The target is a DUF2200 domain-containing protein from Bullifex, possibly a single domain of it. The binding site is mostly helical and combines hydrophobic side chains with many lysines.

Target sequence: MDMEKLFNFKLSKIYPLLVAKAQKKNRSEEEVIACIIWLTGYDEEKIKNILLSDITYKDFFVNAPCMNEKRYLVKGSICGIKIEAIEDPIYKDIRILDKLIDDLAKGKSLEKLLP

The binder is a 126-residue nanobody.

Starting sequence: QVQLQESGGGLVQAGGSLRLSCAASGSRVDLGVMGWYRQAPGKEREFVAGIDVFRVTKYADSVKGRFTISRDNAKNTVYLQMNSLKPEDTAVYYCAVLLGLFGSRRLSDPDEVNYWGQGTQVTVSS

Modelled complex:
Amino acid sequence: MDMEKLFNFKLSKIYPLLVAKAQKKNRSEEEVIACIIWLTGYDEEKIKNILLSDITYKDFFVNAPCMNEKRYLVKGSICGIKIEAIEDPIYKDIRILDKLIDDLAKGKSLEKLLP
Amino acid sequence: QVQLQESGGGLVQAGGSLRLSCAASGSRVDLGVMGWYRQAPGKEREFVAGIDVFRVTKYADSVKGRFTISRDNAKNTVYLQMNSLKPEDTAVYYCAVLLGLFGSRRLSDPDEVNYWGQGTQVTVSS
Repeated sequence: MDMEKLFNFKLSKIYPLLVAKAQKKNRSEEEVIACIIWLTGYDEEKIKNILLSDITYKDFFVNAPCMNEKRYLVKGSICGIKIEAIEDPIYKDIRILDKLIDDLAKGKSLEKLLP
Repeated sequence: QVQLQESGGGLVQAGGSLRLSCAASGSRVDLGVMGWYRQAPGKEREFVAGIDVFRVTKYADSVKGRFTISRDNAKNTVYLQMNSLKPEDTAVYYCAVLLGLFGSRRLSDPDEVNYWGQGTQVTVSS
């Protein structure tokens, strides 16, 4: 895995992919934002401003106000990667967000996803 | 929208080789997971191989060691090098695209596929 390439993607290019994945399964952009708020501690206004910037995916997580400690309850695999086995903390957080959106797209309620 | 153009199919003797290509164009295709499915007469469409933007690959067990998937990110083109072909490899081969950064394994679920090609026939004679 080329983590440096992943880390240097602009969040503004990544975010629409997360929304599109959810919307394909009739989940809303607001629900995606709720997952991001829960995970990172950013509020909605800050997320909207960040999406207008050139922030990288890595710096989005590095600059997060309060990464939720309950995020380690997010377990299992996505695309053949076990989240709990990931050592790099930024890569782990990227994969946690991807898993949250995958589960959202599979129909899980926000109440179950975001304890 | 994404447009897919497959090429490289044909007739080949058992033990031979073919190389399939699929060129993708359209919005966000540069962030797409690309790959191949195949469908033999009277059978269900089955996953063959997938490759994500980071060149992480997934292969069906039946083709491991014989087929190699690769991609040219500048051309948004995926290739399937098919070696040691067998009569059971005879099928229509379909290009498949899923929009997302990760998901060479996700591409193996046909419900996750966003776009399909028209297909190209591969026939392997004994």

Numbering runs sequentially along each chain, without an antibody scheme. All structures and binding effects here are model predictions, not experimental findings. Each mutant is made from, and compared with, the best design so far, called the template.

## Mutant 1

The binder's F102, in CDR3, rests against target L6, C79, I94 and R95. What does F102->W do?

Prediction: Binding is reduced, and the model cannot place the mutant confidently. The larger ring may not fit this mostly hydrophobic patch. F102 stays.

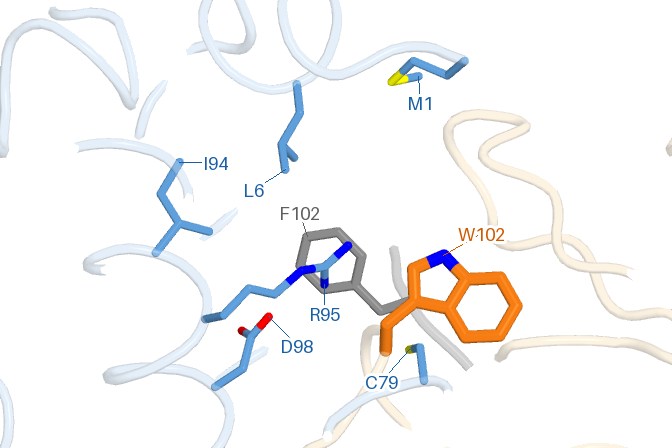
F102->W near target L6, C79, I94 and R95, with the old side chain gray, the new one orange and target residues blue. Throughout, dashed lines are the polar contacts of just the one model drawn; the text follows the consensus of the predictions, so the two can differ.

## Mutant 2

CDR3's R106 lies against target C79 and the like-charged K21. How does R106->S fare?

Prediction: Binding is essentially unchanged. Serine makes no lasting contact, and the salt bridge from binder D30 to target K13 disappears. Relief from repulsion may offset the lost contacts. The template keeps R106.

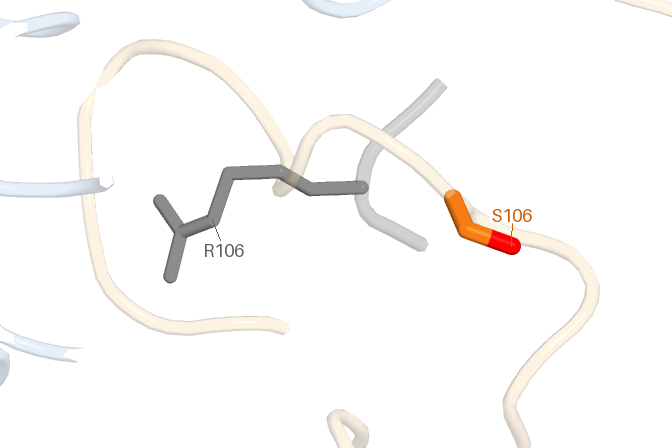
R106->S, with the old binder laid onto the new pose and no target residue near enough to draw.

## Mutant 3

In CDR3, F102 occupies its hydrophobic patch while N114 grazes target K24. What follows from F102->I with N114->H?

Prediction: The pair scores below the template, with an uncertain pose. Losing the aromatic ring could be responsible, but this mutant cannot separate the swaps. Neither is kept.

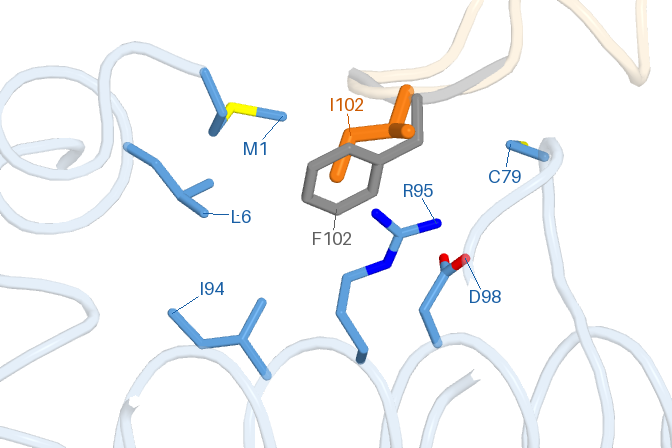
F102->I laid onto the earlier pose, near target L6, I94 and R95.

## Mutant 4

E112 in CDR3 only brushes target K24 and K25. What is the effect of E112->D?

Prediction: Binding is improved. Aspartate forms a salt bridge with target K25, perhaps because the shorter chain positions its charge better. Binder F102 also trades target C79 for D98. D112 joins the template.

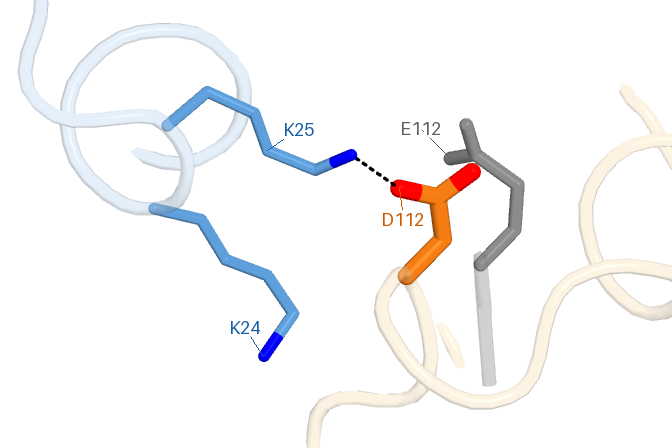
E112->D beside target K24 and K25.

## Mutant 5

F54 in CDR2 contacts target M1 and L6, and L101 in CDR3 contacts target F9 and I14. How do F54->L and L101->I fare together?

Prediction: The mutant is inferior by the score, and no reliable pose emerges. Both positions remain hydrophobic, so shape probably matters at one or both. The swaps are dropped.

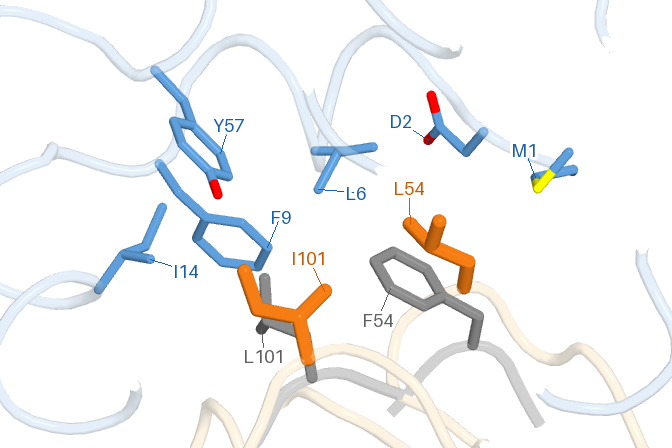
F54->L and L101->I near target M1, L6, F9 and I14.

## Mutant 6

G103 in CDR3 hardly reaches target C79. What does G103->A change?

Prediction: The swap is beneficial. The added methyl group sits against C79, probably filling a small gap, and may also stiffen the loop. A103 is carried forward.

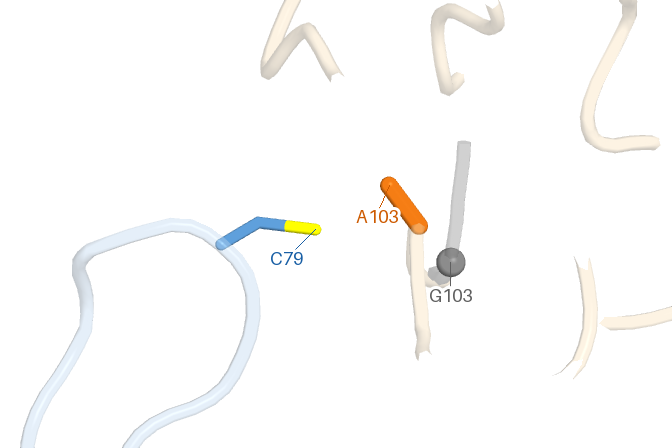
G103->A beside target C79.

## Mutant 7

R28 in CDR1 skims target P16 and L17, and G100 in CDR3 skims the same leucine. What comes of R28->L with G100->S?

Prediction: This mutant scores above the template and replaces it. L28 settles against P16, while S100 lightly touches target L17 and K21. Binder V53 gains a backbone hydrogen bond to target K5 and contact with F9, and binder L99 reaches L17. Leucine plausibly suits this nonpolar surface, though the credit cannot yet be divided.

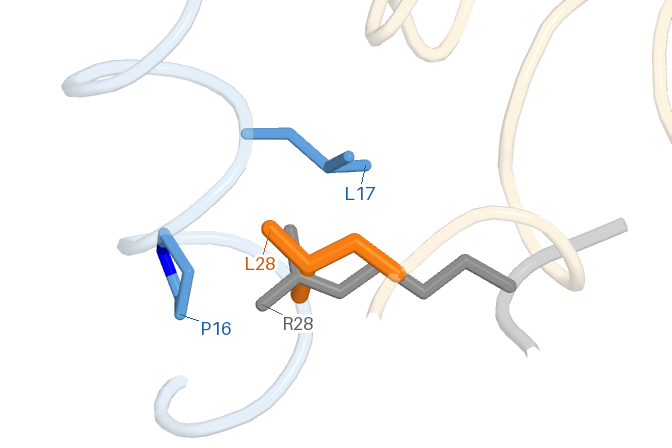
R28->L beside target P16 and L17.

## Mutant 8

G32 in CDR1 has no consistent contact with the target. What happens with G32->S?

Prediction: Binding is improved, and S32 is kept. The serine only grazes target L17, so the benefit is probably indirect. Binder L28 now reaches L17, L99 meets target K21, and S100 hydrogen-bonds to that lysine. In exchange, binder L31 leaves L17, and V53 and L101 leave target F9.

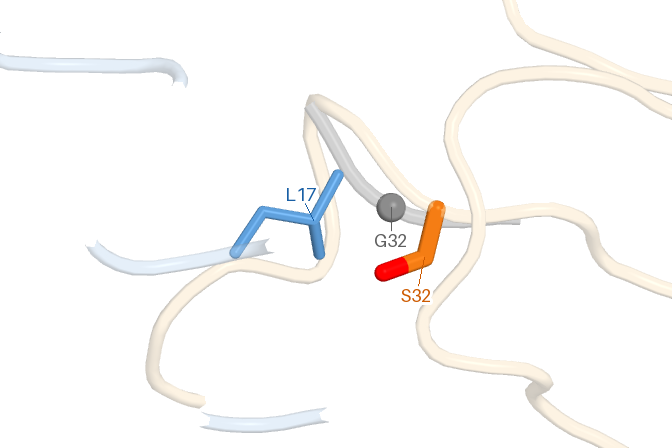
G32->S near target L17.

## Mutant 9

CDR2's F54 now lies against target M1, K5, L6 and F9. How does F54->W compare?

Prediction: It scores far below the template. Tryptophan retains the other three contacts but loses K5, as does the backbone hydrogen bond from binder V53. The bulkier ring may push CDR2 out of position. F54 stays.

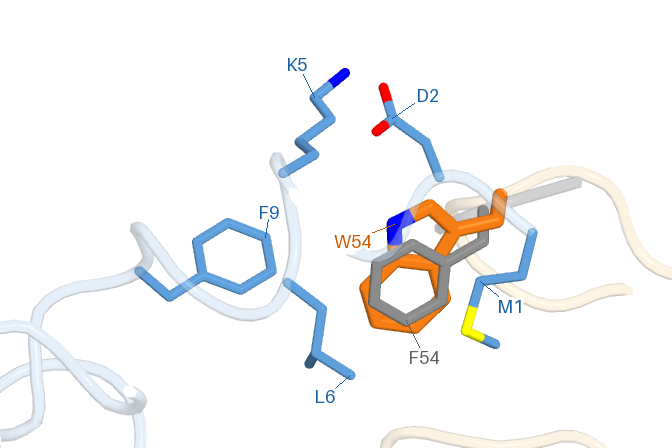
F54->W among target M1, K5, L6 and F9.

## Mutant 10

CDR3's F102 now touches target M1, L6, I94, R95 and D98. What does F102->I do alone?

Prediction: Binding is sharply reduced, and the pose is uncertain. Together with the tryptophan result, this suggests that the patch needs phenylalanine's size and flat shape as well as its hydrophobicity. F102 remains.

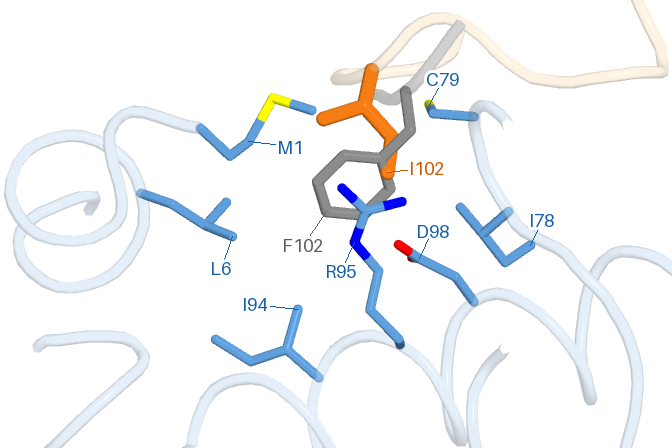
F102->I among target M1, L6, I94, R95 and D98.

## Mutant 11

K58 in CDR2 makes only glancing contact with target C79. Does K58->H matter?

Prediction: The swap is neutral. Histidine sits more closely against C79, but this apparently adds little. The template keeps K58.

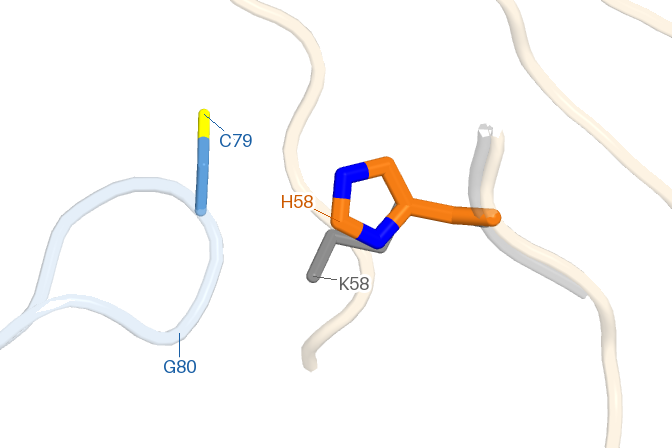
K58->H near target C79 and G80.

## Mutant 12

In CDR3, S100 hydrogen-bonds to target K21, and N114 brushes target K24. What do S100->I and N114->I do together?

Prediction: The pair is strongly deleterious and is discarded. The isoleucines rest against those lysines, but the hydrogen bond is gone, binder L99 loses K21, and binder R106 comes near its like charge. Binder D112, by now paired with target K106, switches back to K25. Losing serine's hydroxyl is a plausible cause, though neither swap is tested alone.

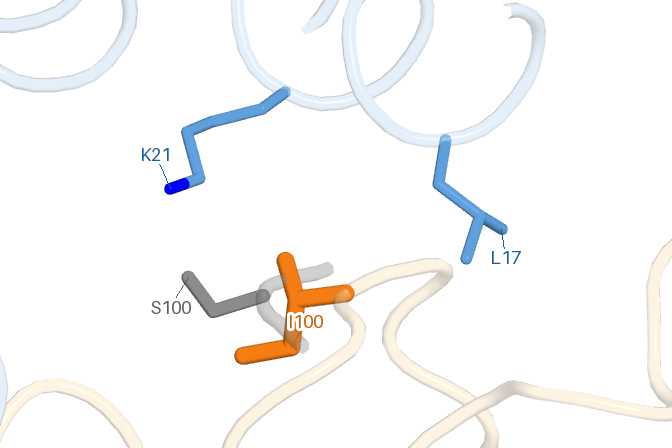
S100->I beside target L17 and K21.

## Mutant 13

L99 in CDR3 spans target L17, A20, K21 and K24. What is the result of L99->W?

Prediction: Binding is greatly reduced. Tryptophan holds only L17 and A20, and hydrogen bonds vanish from binder V53, S100 and D111 to target K5, K21 and K25, respectively. The ring probably sits poorly along this helix and displaces its neighbors. L99 stays.

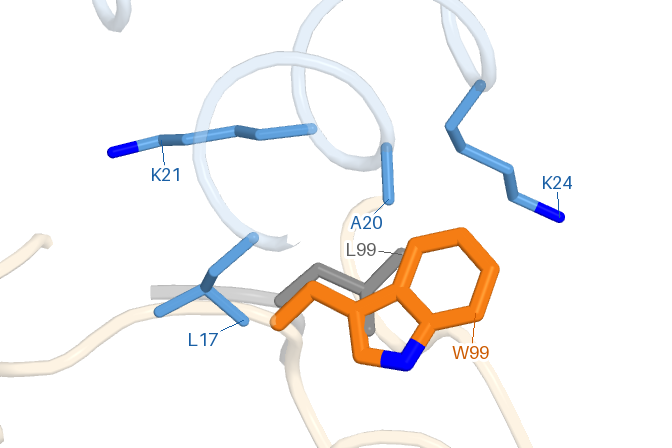
L99->W against target L17, A20, K21 and K24.

## Mutant 14

CDR1's L28 covers target P16 and L17. What happens when L28->R restores the starting residue?

Prediction: The reversal is far inferior by the score. Arginine keeps L17 but loses P16, and binder L99 and S100 lose target K21. This single swap supports a real contribution from leucine, which likely suits the nonpolar patch better than a charged chain. L28 is retained.

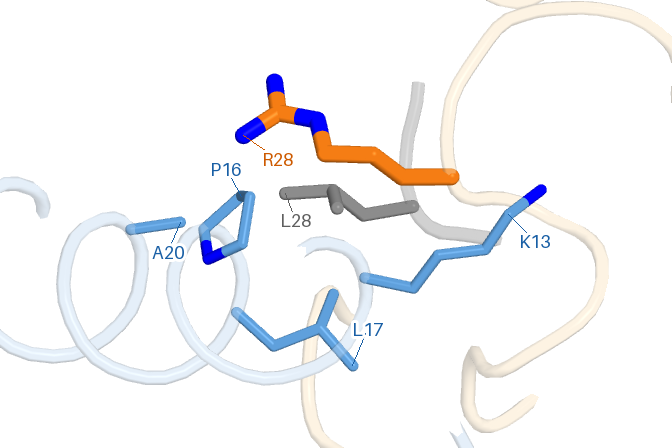
L28->R near target K13, P16, L17 and A20.

## Mutant 15

L31 in CDR1 sits against target F9 and K13. How does L31->W fare?

Prediction: The swap markedly impairs binding. Tryptophan touches the same two residues, but binder L99 loses target L17 and K21, and S100 loses its hydrogen bond. The extra bulk may shift CDR3, whose new contacts with F9 and K21 do not compensate. L31 stays.

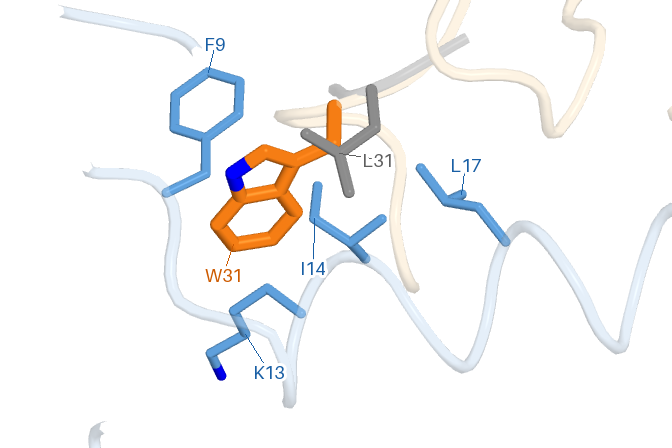
L31->W beside target F9, K13, I14 and L17.

## Mutant 16

CDR3's D112 forms a salt bridge with target K106. What does D112->L do?

Prediction: The mutant scores below the template. Leucine cannot pair with a charge and finds no stable contact, so the lost bridge is the likely cause. D112 stays.

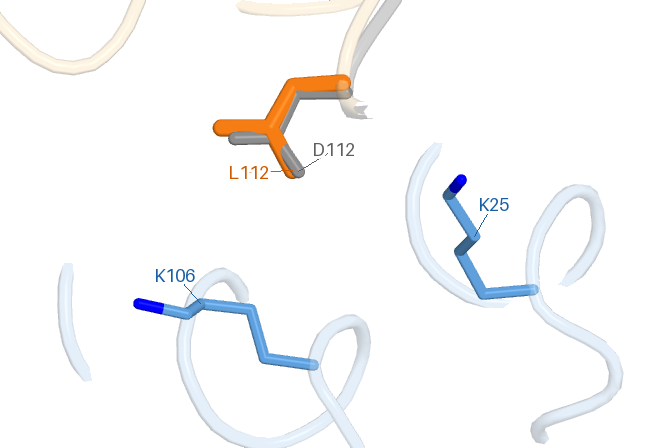
D112->L near target K25 and K106.

## What the target wants

The best design overall is mutant 8, which carries R28->L, G32->S, G100->S, G103->A and E112->D. Its modelled interface is confident, and its predicted binding is much improved over the start.

Final sequence: QVQLQESGGGLVQAGGSLRLSCAASGSLVDLSVMGWYRQAPGKEREFVAGIDVFRVTKYADSVKGRFTISRDNAKNTVYLQMNSLKPEDTAVYYCAVLLSLFASRRLSDPDDVNYWGQGTQVTVSS

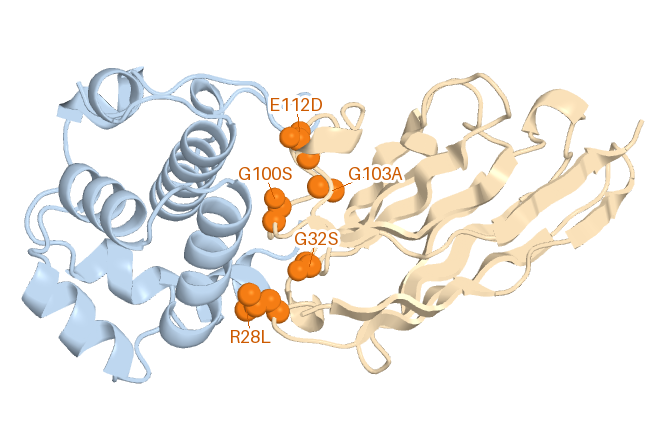
The final complex, with the target pale blue, the binder pale orange and side chains that differ from the start as orange spheres.

The predictions favor a closely fitted hydrophobic center. Binder F54 covers target M1, K5, L6 and F9, while F102 covers M1, L6, I94, R95 and D98. Leucines suit binder positions 28, 31 and 99, which together run along the target from F9 to K24, and binder L101 adds contact with I14 and L17. Small side chains are preferred to glycine at binder positions 32 (serine) and 103 (alanine).

The target's lysines favor polar partners: binder S100 for K21, D112 for K106 or K25, and backbone hydrogen bonds from V53 to K5 and from D111 to K25. The swaps tried at binder positions 58 and 106 make little difference.

The predictions argue against tryptophan at binder positions 31, 54, 99 and 102, isoleucine at 102, arginine at 28 and leucine at 112. They also disfavor the pairs F54->L with L101->I and S100->I with N114->I.